Mutating a nanobody against the protease Prp

The target is the ribosomal processing cysteine protease Prp from Peptoniphilus, possibly a single domain of it: MISIEIYKKDNLFFGFKSQGHADYSNGEYDIVCAGVSTLTQTLYFYLQDKGITDVEESQKQGYLYYKVKKNIEKPEVQAAFEFMLTGLELLKNNYSKYIKLKIMEVQND

The starting binder is a nanobody, numbered sequentially along its chain: EVQLLESGGGLVQPGGSLRLSCAASGRIDSTYNMAWFRQAPGKERELVSEILDDDIRAYADSVKGRFTISRDNSKNTLYLQMNSLKPEDTAVYYCNAIEVGGEDPVDYWGQGTLVTVSS

Modelled complex:
């Protein structure tokens, strides 16, 4: 099971956490894990190419945490998160036993 | 290494309140993402609330406005204040911690504490 949380504050996306393993295949090149990784890594590199560099990230096997700290309201940031979320929803629709996807509302503190 | 121990669960009537605690045996500070998960019988474990490395708090829609996550770094303790409890909040609640920004961060889990909401 891969758990994916998308963080949202004041109706704006700003980060995500991906945790776990799909266990779709028997340990090598899991296509579900590959799909999730491609979408999340594409978000990271796309925003970096757009000059969005004030970010927090932490990564190990089976874990990725990423958060944009400034300029989250820029159209390219929101569009990138929306695009990634659409891709993740397509994966979940096809592999629902292996992916849990949630949008998490942040309190205004 | 960190060990997490949850407490504060119990039986409560609908509309009641409980405060869960998660005591850590090692230093836990604001460089950790911490969370409360819950698992109801026959269901998958689900995220309830988390407090991120910048003390930014996030909540699942089902608990927003009713639950409050907090931590006290001087006591190495994470809290979950649960108000306006409903029967669907019945579950085993688990504490979780993972360090941010470290190489190969370790994922820590407690053993869980049972919350039962029933009349």
């Amino acid at each position: 099971m891969i758990s994916i949380e998308i963080y949202k504050k004041d109706n704006l996306f700003f980060g995500f956490k991906s945790q776990g393993h799909a266990d779709y295949s028997n340990g090598e090149y899991d296509i579900v894990c590959a799909g999730v990784s491609t979408l999340t890594q594409t978000l990271y590199f796309y925003l970096q190419d757009k000059g969005i560099t004030d970010v927090e990230e932490s990564q190990k096997q089976g874990y990725l945490y990423y958060k944009v700290k400034k300029n989250i309201e820029k159209p390219e940031v929101q569009a990138a998160f929306e695009f990634m979320l659409t891709g993740l929803e397509l994966l979940k629709n096809n592999y629902s036993k292996y992916i849990k996807l949630k949008i998490m509302e942040v309190q205004n503190d | 290494e960190v060990q997490l121990l949850e407490s504060g669960g119990g039986l409560v009537q609908p509309g009641g309140s409980l405060r869960l605690s998660c005591a850590a045996s090692g230093r836990i500070d604001s460089t950790y993402n911490m969370a409360w998960f819950r698992q109801a019988p026959g269901k998958e474990r689900e995220l309830v609330s988390e407090i991120l490395d910048d003390d930014i708090r996030a909540y699942a829609d089902s608990v927003k406005g009713r639950f409050t996550i907090s931590r006290d770094n001087s006591k190495n303790t994470l809290y979950l204040q649960m108000n306006s409890l409903k029967p669907e909040d019945t579950a085993v609640y688990y504490c979780n911690a993972i360090e941010v920004g470290g190489e190969d961060p370790v994922d820590y889990w407690g053993q869980g504490t049972l919350v039962t909401v029933s009349s």

All structures and outcomes here are computed, so each binding verdict is a prediction from a modelled interface, not a measurement.

The first trial puts glutamate in place of the binder's Asn33, a CDR1 residue resting against the target's Tyr65. Predicted binding improves, and this becomes the running best. Glu33 forms a salt bridge with the target's Lys17 and both hydrogen-bonds to and packs against its Tyr63. Pairing an acid with that lysine probably outweighs the few contacts lost elsewhere.

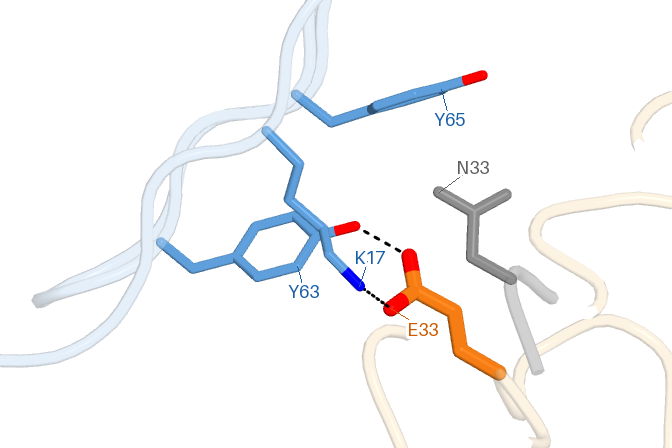
Glutamate in place of Asn33 near the target's Lys17, Tyr63 and Tyr65, with the old side chain gray, the new one orange and the target's residues blue. Each close-up shows one of several predicted models, with close polar atoms joined by dashes; the discussion ignores those that don't recur across predictions.

Next come leucine in place of Tyr59 in CDR2 and asparagine in place of Gly101 in CDR3. The tyrosine makes a backbone hydrogen bond with the target's Glu105 and lies against its Gln107, while the glycine grazes its Lys60. The predicted call is sharply reduced binding. No reliable pose emerges, and either mutation could be responsible.

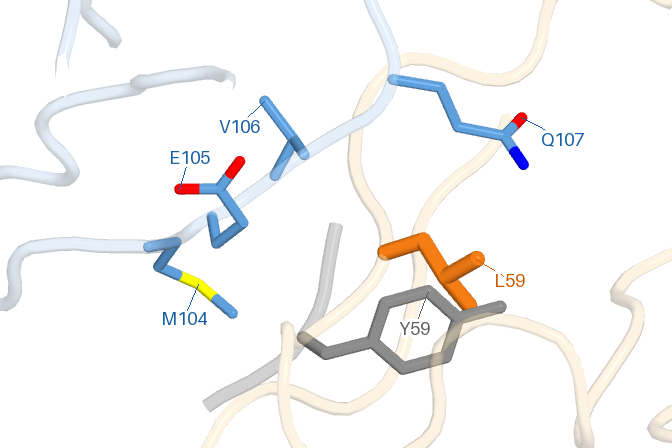
Leucine in place of Tyr59, with the target's Met104 through Gln107.

Another trial puts aspartate in place of both Ile56, which touches the target's Val106, and Val100, which meets its Lys60 and Tyr63. The variant is modelled as about as strong as the running best, which stays. Asp56 adds a salt bridge to the target's Lys67 and Asp100 hydrogen-bonds to its Tyr63, but losses elsewhere, including a framework salt bridge to its Lys100, may cancel the gains.

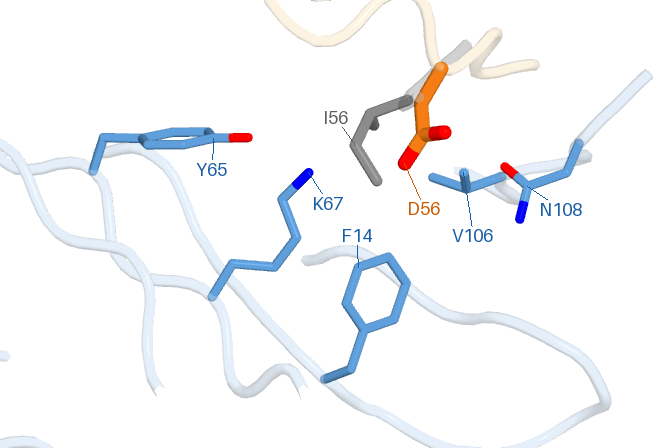
Aspartate in place of Ile56, with the target's Phe14, Lys67 and Val106.

Glutamine now goes in place of both Leu52, a CDR2 residue against the target's Tyr7 and Tyr65, and Tyr59, beside its Glu105 and Gln107. Computed binding is much weaker, with no dependable pose. Polar amides may be poor substitutes for these packing surfaces, and both pairs that remove the binder's Tyr59 have fared badly.

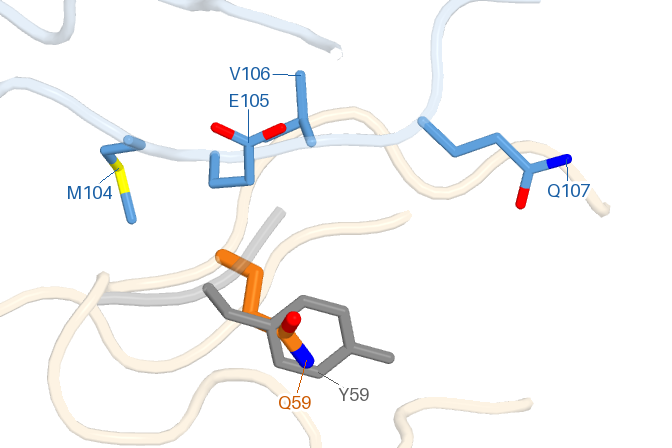
Glutamine in place of Tyr59, with the target's Met104 through Gln107.

The next pair is phenylalanine in place of Leu52 and tyrosine in place of Ile56, which contact the target's Tyr7 and Tyr65, and its Val106, respectively. Predicted binding falls steeply. Two new rings might crowd CDR2, but without a trustworthy pose that is a guess.

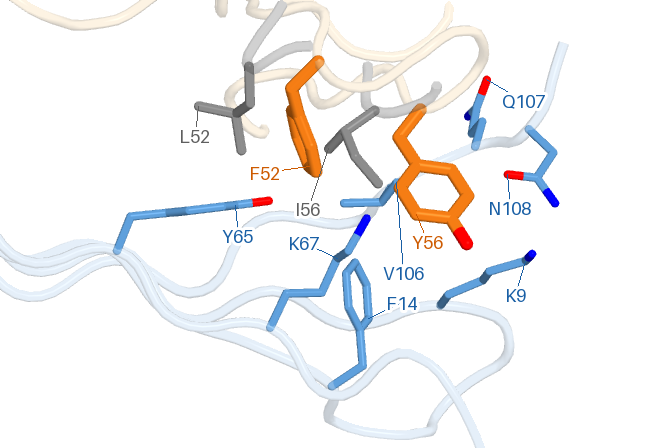
Tyrosine in place of Ile56 and phenylalanine in place of Leu52, with the target's Phe14, Tyr65 and Val106.

In CDR3, leucine goes in place of Ile98, which only brushes the target's Gln19, and glutamate in place of Asp104, which has no lasting contact. The prediction is greatly enhanced binding, and both mutations join the running best. Leu98 packs against the target's Tyr63, while Glu104 lies along its Gln61 and hydrogen-bonds to it. Both side chains seem to reach farther, though this trial cannot divide the credit.

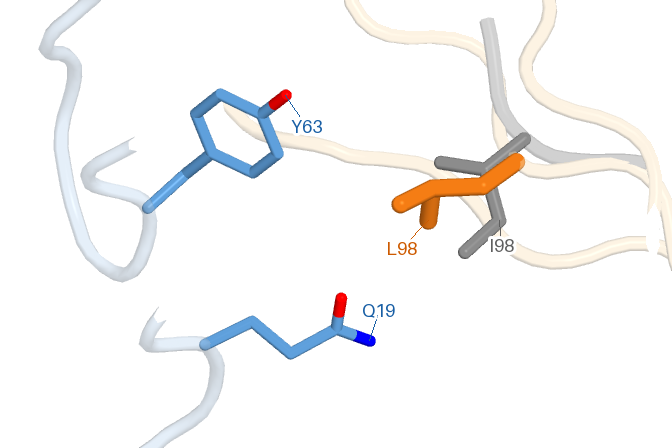
Leucine in place of Ile98, with the target's Gln19 and Tyr63.

Valine in place of Leu98 alters just the residue on the target's Tyr63. This variant is the weaker binder in the model. Val98 loses the ring and merely skims the target's Gln19, as isoleucine did. Leucine branches farther from the backbone than either, which probably puts its bulk where the tyrosine is.

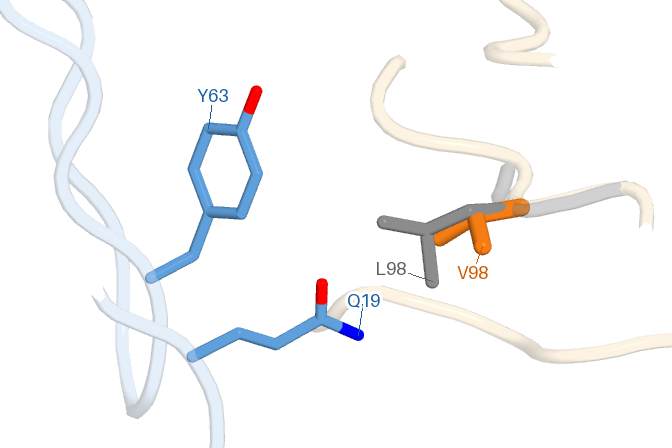
Valine in place of Leu98, with the target's Gln19 and Tyr63.

Methionine in place of Glu104 changes the binder's partner for the target's Gln61. Computed binding is essentially unaltered, and glutamate stays. Met104 keeps the packing without the hydrogen bond, suggesting that length matters more here than charge.

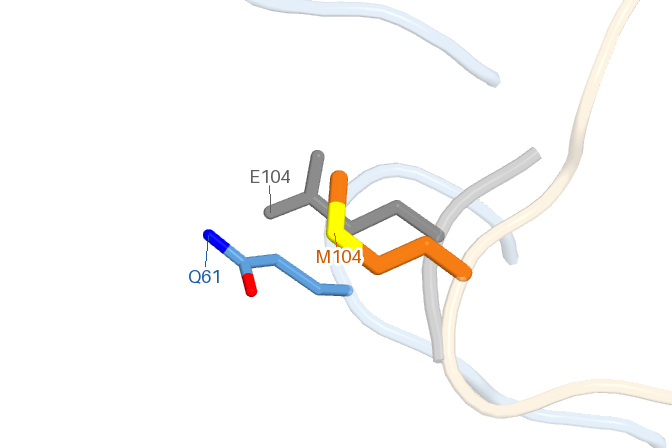
Methionine in place of Glu104, with the target's Gln61.

Then come glycine in place of Arg57 and threonine in place of Tyr59, residues whose backbones hydrogen-bond to the target's Gln107 and Glu105. Predicted binding drops a long way. The nanobody takes a different pose and both bonds vanish. Backbone bonds need no particular side chain, but the originals may hold this stretch in register with the target's strand.

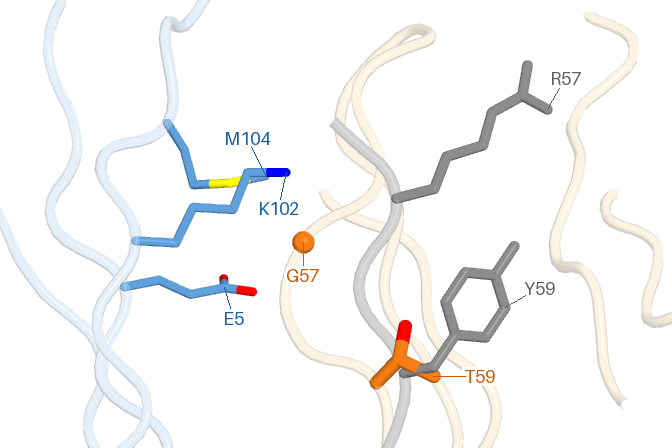
Glycine in place of Arg57 and threonine in place of Tyr59, with the old binder laid onto the new pose near the target's Glu5, Lys102 and Met104.

The following trial uses glycine in place of Asp55, which makes no consistent contact, and proline in place of Ile56, which leans on the target's Lys67 and Val106. The model calls for far weaker binding. Pro56 hardly reaches the target, and the binder's Asp53 loses hold of the target's Tyr65. A flexible glycine beside a rigid proline plausibly reshapes the loop.

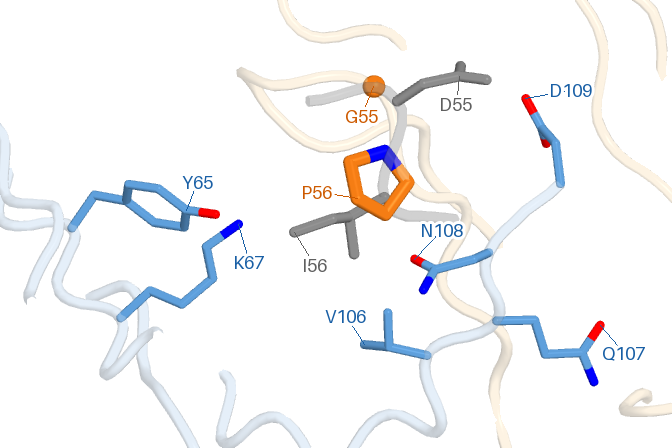
Proline in place of Ile56 and glycine in place of Asp55, with the target's Tyr65, Lys67 and Val106.

Next are tyrosine in place of Leu52, which sits on the target's Tyr7, and glutamate in place of Asp53, which binds its Tyr65 and Lys67 but lies near its acidic Glu56. This is predicted to be a much weaker binder, and no convincing pose is found. Both side chains grow, so crowding is possible.

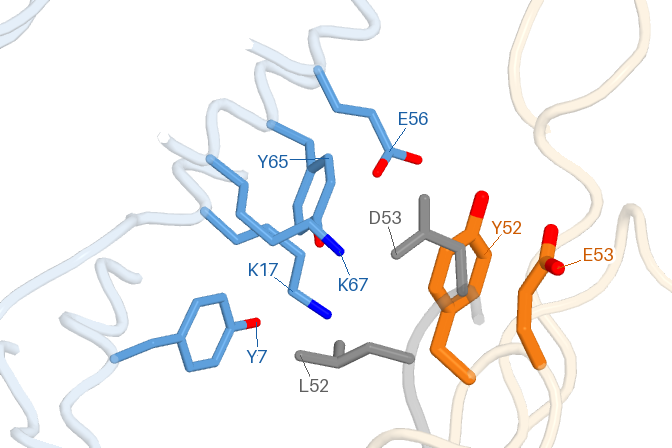
Glutamate in place of Asp53 and tyrosine in place of Leu52, with the target's Tyr7, Glu56, Tyr65 and Lys67.

Methionine in place of Leu52 changes only that contact with the target's Tyr7. Computed binding is weaker. Met52 touches the target's Tyr7 and Tyr65, but the binder's Asp54 loses its salt bridge to the target's Lys67. Leucine's shape may be what seats the neighboring loop.

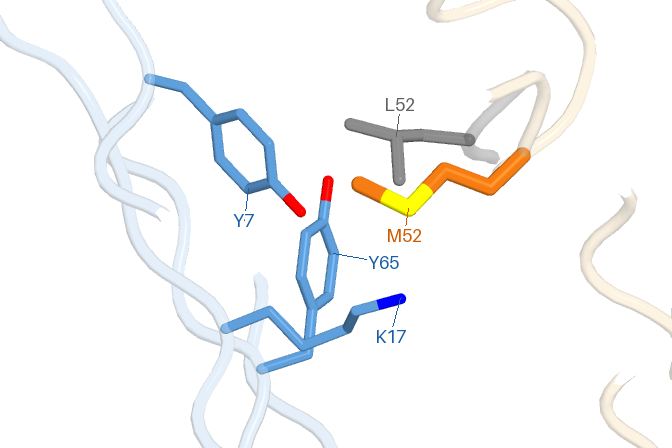
Methionine in place of Leu52, with the target's Tyr7, Lys17 and Tyr65.

Valine in place of Leu52, on the target's Tyr7, is now paired with tyrosine in place of Ile56, on its Lys67 and Val106. Predicted binding is reduced. Both keep their partners and add others, yet the bridge from the binder's Asp54 to the target's Lys67 goes again. Added contacts may not repay a disturbed loop.

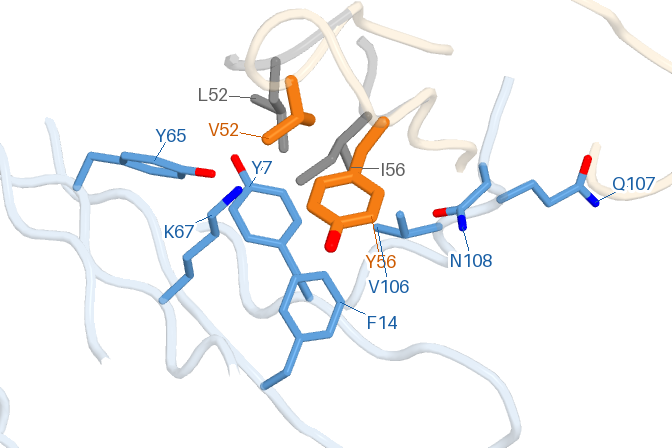
Tyrosine in place of Ile56 and valine in place of Leu52, with the target's Tyr7, Tyr65, Lys67 and Val106.

Isoleucine goes in place of Glu33, the partner of the target's Lys17 and Tyr63, and lysine in place of Arg57, backbone-bonded to its Gln107. The predicted call is reduced binding. Lys57 keeps the backbone bond, whereas Ile33 retains only packing on the target's Tyr63. The missing salt bridge and hydrogen bond are the likelier cause, though neither mutation is tested alone.

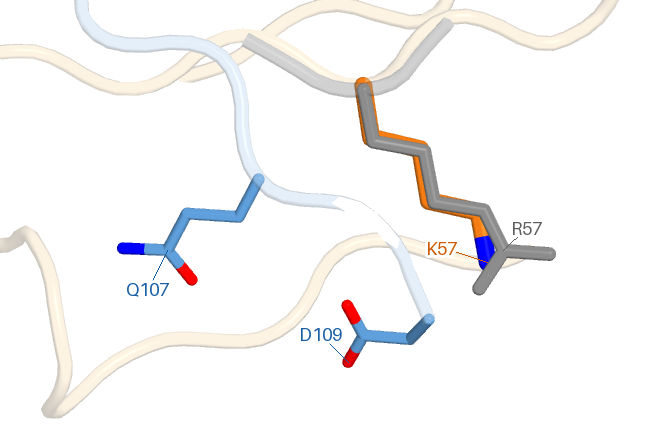
Lysine in place of Arg57, with the target's Gln107 and Asp109.

Alanine in place of Leu98 trims the side chain lying on the target's Tyr63. The variant is expected to bind more weakly. Ala98 makes no stable contact, supporting the idea that this position needs leucine's reach.

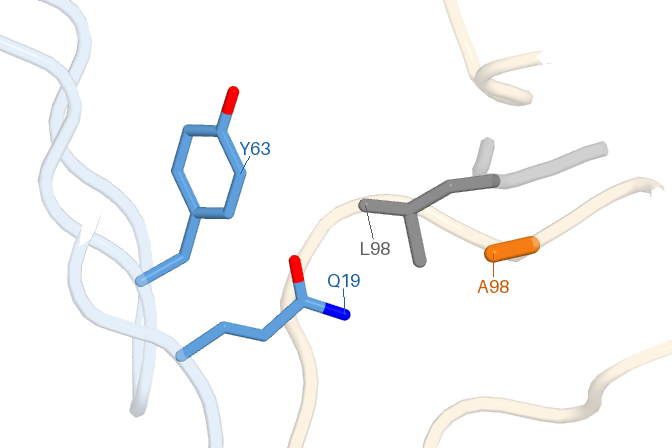
Alanine in place of Leu98, with the target's Gln19 and Tyr63.

Now leucine goes in place of Asp53, which binds the target's Tyr65 and Lys67 near its Glu56, and lysine in place of Arg57, backbone-bonded to its Gln107. Computed binding is tighter, and both mutations enter the running best. Neither new residue does more than graze the target, but the binder's Leu52 and Asp54 take up contacts with the target's Tyr65. Removing an acid near the target's Glu56 may ease repulsion, although the cause is not isolated.

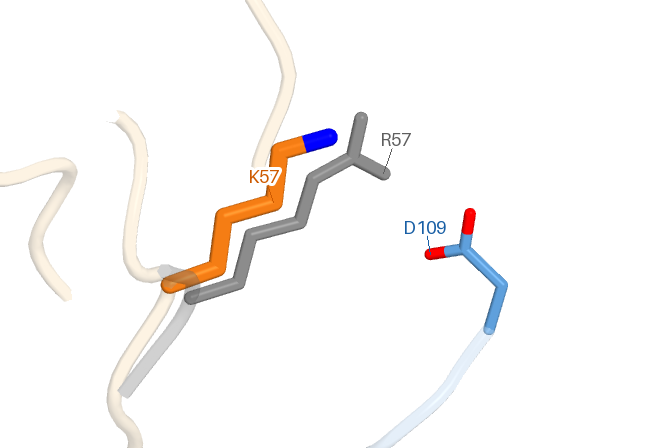
Lysine in place of Arg57, with the target's Asp109.

Lysine in place of Ala58, which nestles against the target's Tyr7 and Met104, comes with tryptophan in place of Asp107, which brushes its Gln19. Predicted binding is greatly reduced, with no credible pose. A long, charged lysine may not fit alanine's snug site, but the bulky tryptophan could also be responsible.

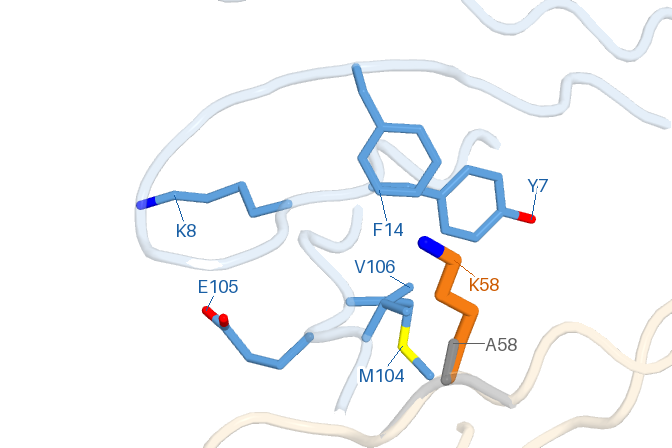
Lysine in place of Ala58, with the variant laid onto the earlier design's pose near the target's Tyr7, Met104 and Val106.

The best design overall carries Glu33, Leu53, Lys57, Leu98 and Glu104, and is predicted to bind far better than the start, with a confidently modelled interface: EVQLLESGGGLVQPGGSLRLSCAASGRIDSTYEMAWFRQAPGKERELVSEILLDDIKAYADSVKGRFTISRDNSKNTLYLQMNSLKPEDTAVYYCNALEVGGEEPVDYWGQGTLVTVSS

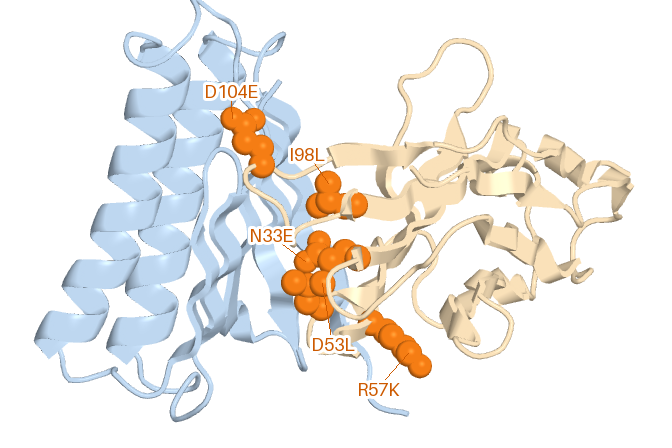
The final complex, with the target pale blue, the binder pale orange and side chains that differ from the start as orange spheres.

The predictions favor a binder that answers this target's lysines with acids and its tyrosines with well-fitted nonpolar groups. The binder's Glu33 pairs with the target's Lys17, Asp54 with its Lys67, and the framework's Glu44 and Glu46 with its Lys100 and Lys102. Leucine is preferred at binder position 98, against the target's Tyr63, and at 52, against its Tyr7 and Tyr65. Binder position 104 accepts a long side chain, charged or not, beside the target's Gln61, while 53 can do without an acid.

The binder's Ala58 and Tyr59 look worth keeping along the target's Met104 to Gln107 strand, though they were only changed alongside other residues. The predictions argue against short side chains at binder position 98, a nonpolar replacement for Glu33, and CDR2 combinations that introduce aromatic rings, glycine or proline.